# Reshaping a nanobody against Sophophora acylphosphatase

Target acylphosphatase: MTSQETQTEGERRRVTLPSSTPDKGTPSKKGSEEPNRISNTEFQKRVTSDRSDEPVFSCQFEVFGIVQGVSFRMYTLRRAQKLGVRGWCKNTNENTVKGEIQAHRHSFESMRLWLKHTGSPTSRIDKCIFSETTELSEFTFTNFSIVVD

Starting nanobody, numbered sequentially: EVQLVESGGGLVQPGGSLRLSCAASGVTFSPDLMGWFRQAPGKGREFVATHDDFDGTDRTNYADSVKGRFTISRDNAGNSVYLQMNSLRAEDTAVYYCLFINYGGPPSSSSGFYWGQGTQVTVSS

A model of the two together, with the target as the first chain:
Amino acid sequence: MTSQETQTEGERRRVTLPSSTPDKGTPSKKGSEEPNRISNTEFQKRVTSDRSDEPVFSCQFEVFGIVQGVSFRMYTLRRAQKLGVRGWCKNTNENTVKGEIQAHRHSFESMRLWLKHTGSPTSRIDKCIFSETTELSEFTFTNFSIVVD
Amino acid sequence: EVQLVESGGGLVQPGGSLRLSCAASGVTFSPDLMGWFRQAPGKGREFVATHDDFDGTDRTNYADSVKGRFTISRDNAGNSVYLQMNSLRAEDTAVYYCLFINYGGPPSSSSGFYWGQGTQVTVSS
Repeated sequence: MTSQETQTEGERRRVTLPSSTPDKGTPSKKGSEEPNRISNTEFQKRVTSDRSDEPVFSCQFEVFGIVQGVSFRMYTLRRAQKLGVRGWCKNTNENTVKGEIQAHRHSFESMRLWLKHTGSPTSRIDKCIFSETTELSEFTFTNFSIVVD
Repeated sequence: EVQLVESGGGLVQPGGSLRLSCAASGVTFSPDLMGWFRQAPGKGREFVATHDDFDGTDRTNYADSVKGRFTISRDNAGNSVYLQMNSLRAEDTAVYYCLFINYGGPPSSSSGFYWGQGTQVTVSS
């Protein structure tokens, strides 16, 4: 599992999904601290193995409420793995959970529904803010991971 | 071909009850998620309730506006989902859509989002 980091400007396109559930919020941005982010070089090698004619949708999220100390990140990871959602999530110092999700349309919409309305069994979701959705030609993460500081 | 047909809508007075049904045909799998959404005139589609059996935890979730008044359930064969709506209010007036989601796993031969055609619920005195 080796990658050479070569910086190429990614192609992000603004997309409005037909779903009626997206909130327009801007979660705090995090840089390249995500260990599972695909480098530009590795990305090029992987393009031919994905379903290249299906778009990948991407957004950031932040979940407010009783969402820390309730296994929220663990359940997010488990759901993402089953849905084929890639990205990351983490606890914040503001008692929220934030992250980024990437998936094909149906998995993307299902993950957003879960983040907004379901959560872990003992959590209480007071609101969930999503950034604007962008469309990518391929995934830029290898899996879904929990980020710890 | 998966087809979803809602039924059970109609006109009801405030405080009344309705039971919505959604029957699926062409389904050879147990859906990972079944749910109900609604759309009032001039508004976007709004979450109402889900039954989530995707990870084996068998959970139900409700929008705050319907919690305690609406109950989602499914039949034993997993081909139908229901929404029992009690203590109806004018604000519940909408077209109600059922949703089945399958994310592709054994023994499923199909995946995706499947929406029904909708059934009108009108709460008016």

Every structure here is predicted, and every binding outcome is inferred from those predictions rather than measured.

## Y103W

The binder's Tyr103 rests against target Leu83, so what does a larger ring do? Computed binding goes down, and the starting design remains the reference. No reliable pose emerges; tryptophan may be too bulky here.

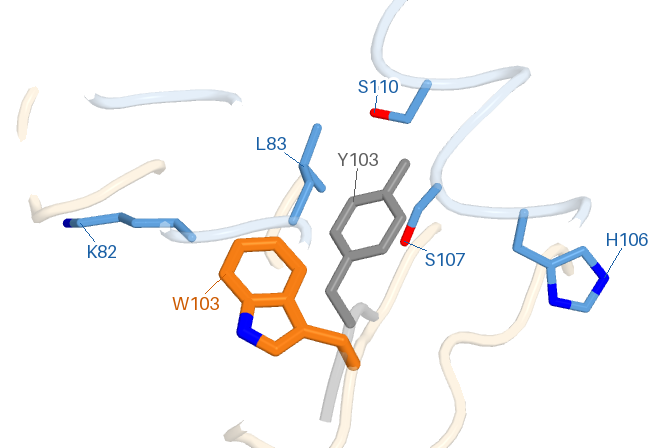
Y103W overlaid on the reference pose near target Lys82 and Leu83, with the old side chain gray, the new orange and target residues blue. These views use one predicted model apiece and draw its polar contacts as dashes; the text counts only contacts that most of the models share.

## D52R and F113L

Binder Asp52 forms a salt bridge with target Arg79, while binder Phe113 touches target His106, Glu109 and Ser110. What follows from swapping both? Computed binding falls sharply, leaving the pose uncertain. Placing a positive charge opposite Arg79 is a likely cause.

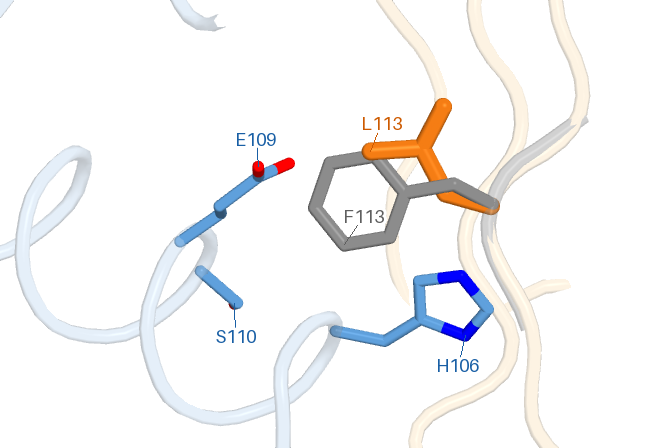
F113L overlaid on the reference pose near target His106, Glu109 and Ser110.

## R59Q, P107G and F113L

Binder Arg59 hydrogen-bonds to the backbone of target Thr118 and Gly119, and Pro107 has no lasting contact. What if both change alongside F113L? Computed binding goes up, making this the reference. In a shifted pose, Gln59 keeps the Gly119 bond, Leu113 retains target His106 and Glu109, and binder Ile101 meets target Ser110. No single swap can be credited.

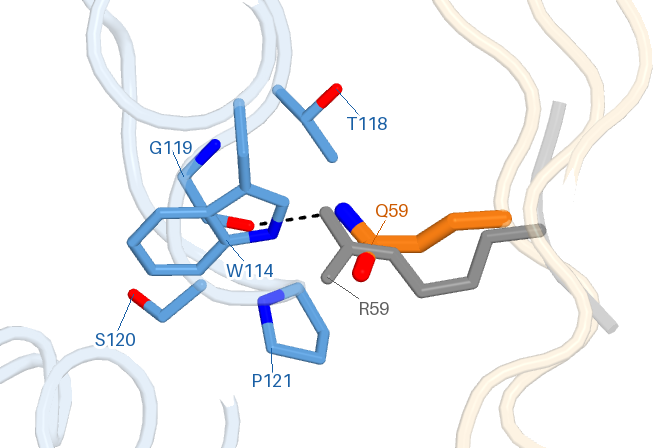
R59Q beside target Thr118, Gly119 and Pro121.

## T50G, F54Y and D55E

Binder Thr50 grazes target Thr118, Phe54 lies against target Arg78, Arg79 and Lys82, and Asp55 pairs with Arg78. How does this CDR2 trio respond? The step brings a steep drop in computed binding. Without a dependable pose, the cause stays open.

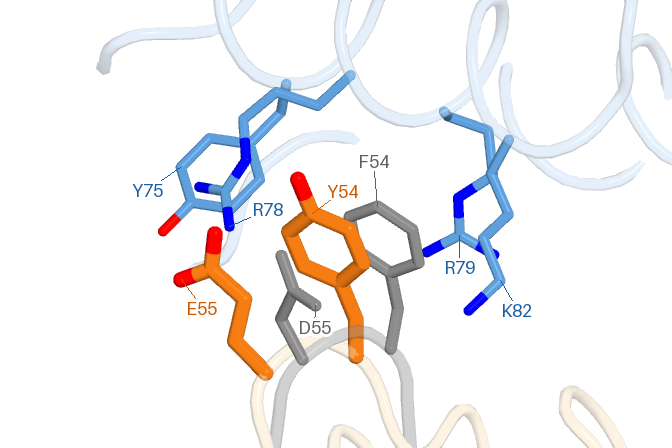
F54Y and D55E overlaid on the reference pose near target Arg78, Arg79 and Lys82.

## D52N and G104E

What happens when binder Asp52, the partner of target Arg79, turns neutral, and Gly104, which brushes target Lys82, turns acidic? Computed binding goes far down, and the pose is unresolved. Asparagine cannot form the salt bridge, which may explain the loss, though Glu104 could contribute.

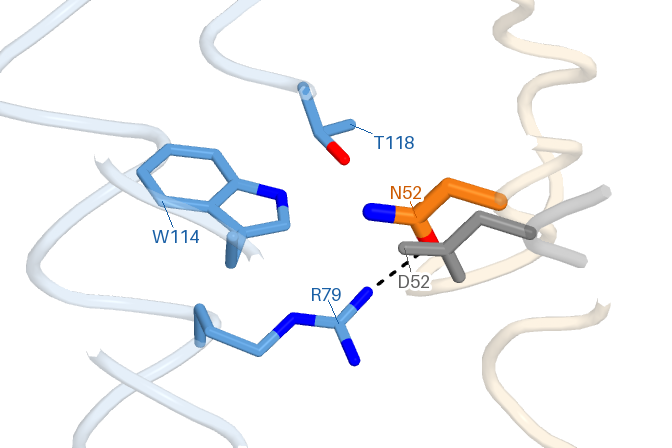
D52N near target Arg79 and Thr118.

## T50I and L113F

Binder Thr50 just reaches target Thr118, and binder Leu113 meets target His106 and Glu109. What do larger hydrophobic side chains do? Computed binding rises, and both swaps join the reference. Ile50 still only skims Thr118, while Phe113 adds the target's Leu113. That extra packing may help, although the pose moves and binder Asn61 leaves Thr118.

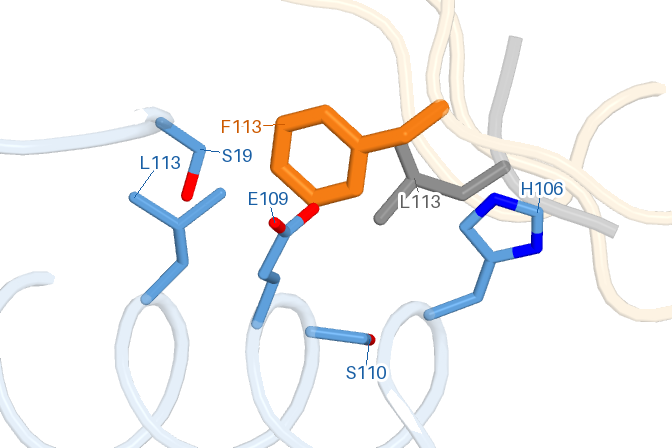
L113F beside target His106, Glu109 and Leu113.

## L99Q and Y103R

Binder Leu99 lightly touches target Leu113, and Tyr103 leans on target Leu83. How do polar replacements fare? Down goes computed binding, by a wide margin, with no trustworthy pose. Both swaps plausibly suit leucine neighbors poorly, and Arg103 might also repel target Lys82.

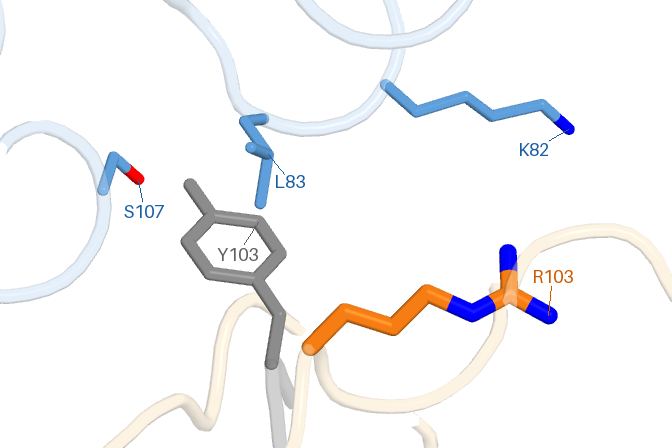
Y103R overlaid on the reference pose near target Lys82 and Leu83.

## D52E, D55G and Y103F

Binder Asp52 and Asp55 pair with target Arg79 and Arg78, respectively, and Tyr103 contacts target Leu83. What if the first lengthens, the second loses its side chain and the third sheds its hydroxyl? Computed binding drops heavily, and the model settles on no firm pose. Disturbing both salt bridges may be responsible.

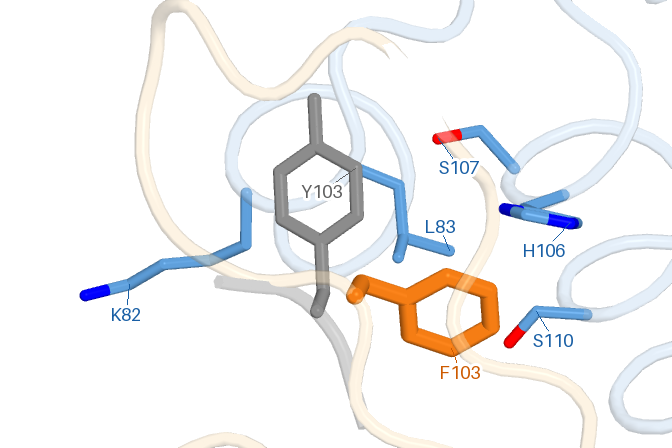
Y103F overlaid on the reference pose near target Lys82 and Leu83.

## Y103I, S109N and F113L

Binder Tyr103 sits on target Leu83, Ser109 has no regular partner, and Phe113 spans target His106, Glu109 and Leu113. What comes of replacing both rings and the serine? Computed binding goes up, giving a new reference. The pose adjusts: Ile103 touches target Lys82 as well as Leu83, Asn109 reaches target His104, and binder Leu113 gives up target Leu113. A compact, branched side chain may suit position 103, but this step does not isolate it.

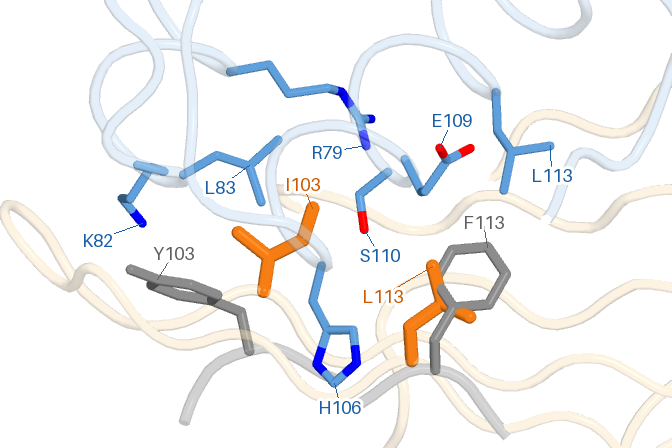
F113L and Y103I near target Lys82, Leu83, His106 and Glu109.

## G104R and S111L

Binder Gly104 skims target Lys82, and Ser111 makes a backbone hydrogen bond with target His106. Does added bulk matter? Computed binding holds about level, so the reference stays. Arg104 finds no consistent partner, and Leu111 trades the bond for packing on His106. Gains and losses elsewhere in the shifted pose may cancel.

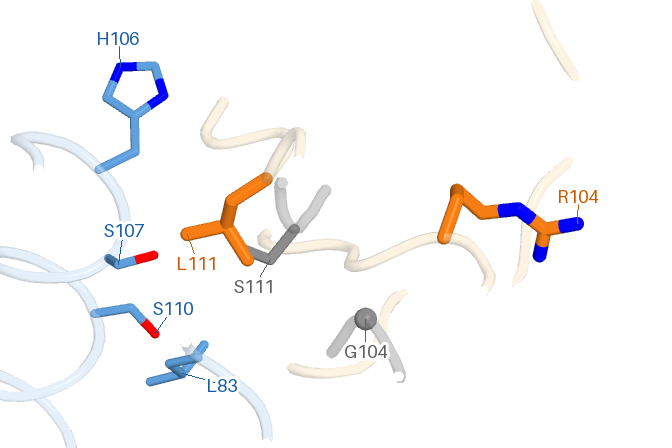
S111L and G104R near target Leu83, His106 and Ser107.

## L33S and Q59R

Binder Leu33 has no stable contact, while Gln59 touches target Thr118 and Pro121 and bonds to the Gly119 backbone. What does serine at 33 do, paired with arginine's return at 59? Computed binding climbs, and both are carried forward. Ser33 grazes target Arg79, and Arg59 bonds to the backbone of target Thr118, Pro121 and Ser123. As the pose shifts, binder Thr57 gains target Tyr75 and Pro121, while some CDR3 contacts lapse. Arginine's reach may help here, though glutamine also featured in an earlier gain.

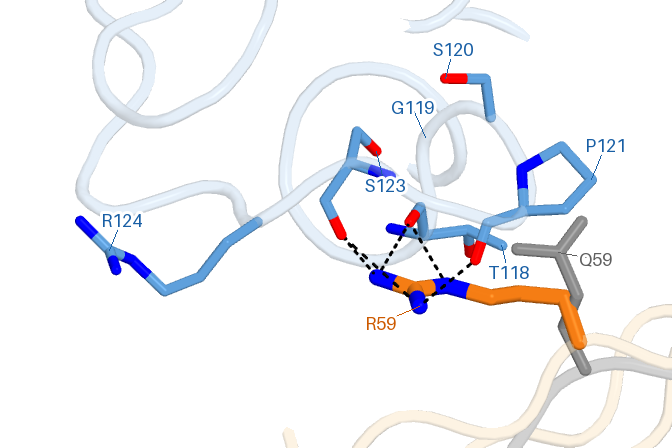
Q59R beside target Thr118, Pro121 and Ser123.

## D55E

Binder Asp55 holds a salt bridge with target Arg78. What does lengthening it by one carbon do? This lone swap sends computed binding up and enters the reference. Yet Glu55 only brushes Arg78 and Lys82, so its own contacts do not explain the gain. The altered pose, which settles binder Ile50 against target Thr118, may matter more.

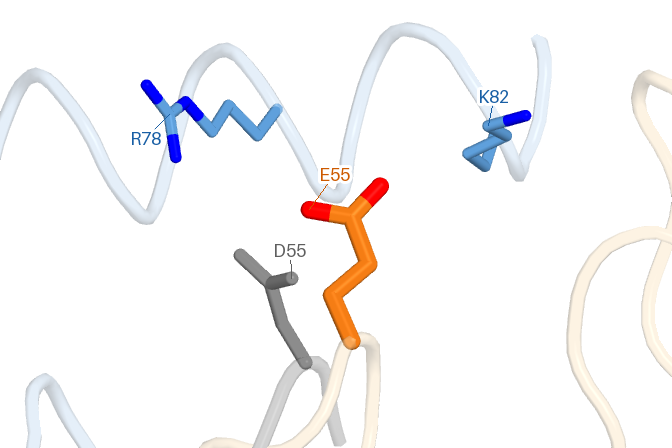
D55E near target Arg78 and Lys82.

## F54L, S110G and L113V

Binder Phe54 covers target Arg78, Arg79 and Lys82; binder Ser110 grazes target Lys82, Leu83 and Ser107; binder Leu113 meets target Glu109 and Ser110. What if all three shrink? Computed binding goes down steeply. Leu54 loses Arg78, Gly110 has no lasting contact, and Val113 loses Glu109. With binder Ile50 and Thr57 also shedding contacts, thinner packing is a likely reason.

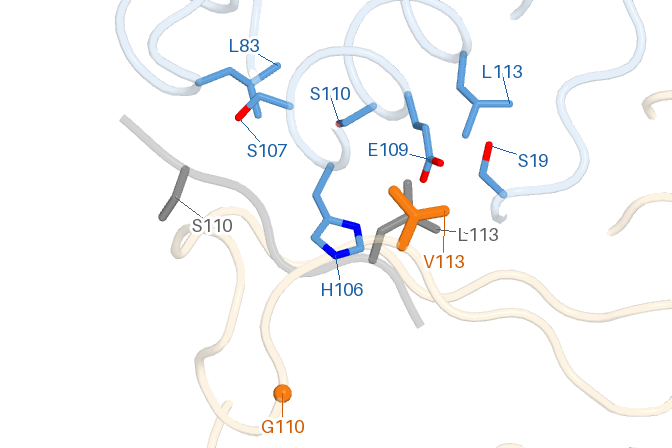
L113V and S110G near target Leu83, Glu109 and Ser110.

## L99S, I103F and S111G

Binder Leu99 brushes target Leu113, Ile103 lies against target Arg79, Lys82 and Leu83, and Ser111 makes a backbone hydrogen bond with target Ser107. How does changing them together turn out? A large fall in computed binding follows. Phe103 keeps the same neighbors, but Ser99 loses touch, Gly111 lacks the bond, and binder Ile50 leaves target Thr118. These losses may add up.

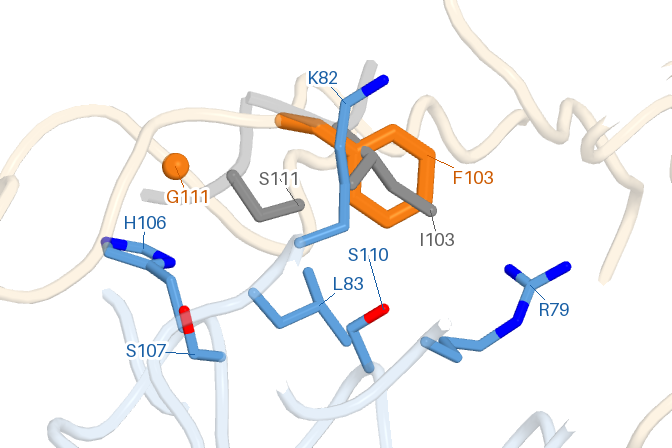
I103F and S111G near target Arg79, Lys82, Leu83 and Ser107.

## D52V and N109D

Binder Asp52 pairs with target Arg79 and touches Thr118, while Asn109 rests on target Gly84. What if position 52 loses a negative charge and 109 gains one? Computed binding sinks far below the reference. Val52 keeps only Thr118, and Asp109 moves to target His104 and Ser107. Binder Asp32 takes over Arg79, apparently without compensating for the original bridge and the packing lost elsewhere.

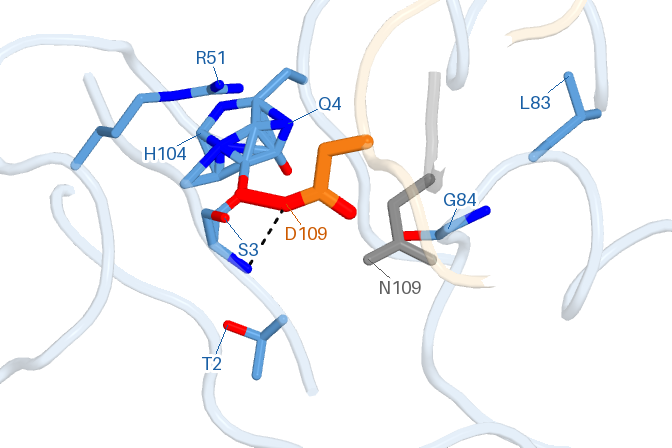
N109D near target Gly84 and His104.

## F54V, S110G and L113V

Binder Phe54 packs along target Arg78, Arg79 and Lys82, Ser110 lightly contacts the Leu83 region, and Leu113 touches target Glu109 and Ser110. How do two valines and a glycine fare? Computed binding goes down a long way. Val113 keeps both partners and binder Glu55 pairs with Lys82, but Val54 misses Arg78 and Gly110 loses contact. Reduced packing again seems plausible, though the swaps remain entangled.

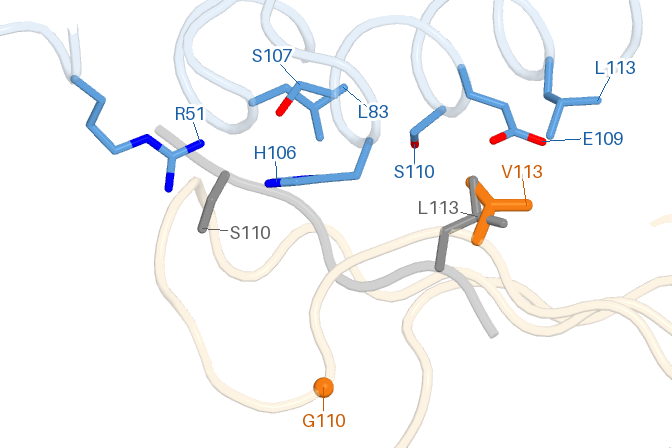
L113V and S110G near target Ser107, Glu109 and Ser110.

## What this target wants

The best design is the reference established by D55E, with computed binding far above the start and a confidently predicted interface.

Final nanobody: EVQLVESGGGLVQPGGSLRLSCAASGVTFSPDSMGWFRQAPGKGREFVAIHDDFEGTDRTNYADSVKGRFTISRDNAGNSVYLQMNSLRAEDTAVYYCLFINIGGPGSNSSGLYWGQGTQVTVSS

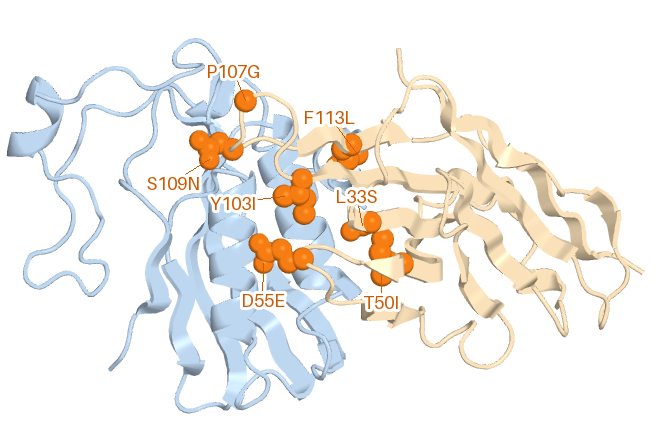
The final complex, with the target pale blue, the binder pale orange and side chains that differ from the start as orange spheres.

Against the target's basic helix, the predictions favor binder Asp52 paired with Arg79, the Phe54 ring across Arg78, Arg79 and Lys82, and Glu55 nearby. They also favor a compact hydrophobic residue, Ile103, beside target Leu83.

At the target loop from Thr118 to Ser123, the best model uses Arg59 for backbone hydrogen bonds and Ile50 and Thr57 for packing. Along the preceding helix, framework Phe37 and Phe47 meet target His117, and binder Ser111 bonds to target Ser107. Both leucine and phenylalanine at binder position 113 appear in designs with predicted gains.

The predictions argue against tryptophan at binder position 103. They also disfavor replacing Asp52 or Phe54, making Leu99 polar, and shrinking positions 110 and 113 together, although those swaps only ever appear in combinations.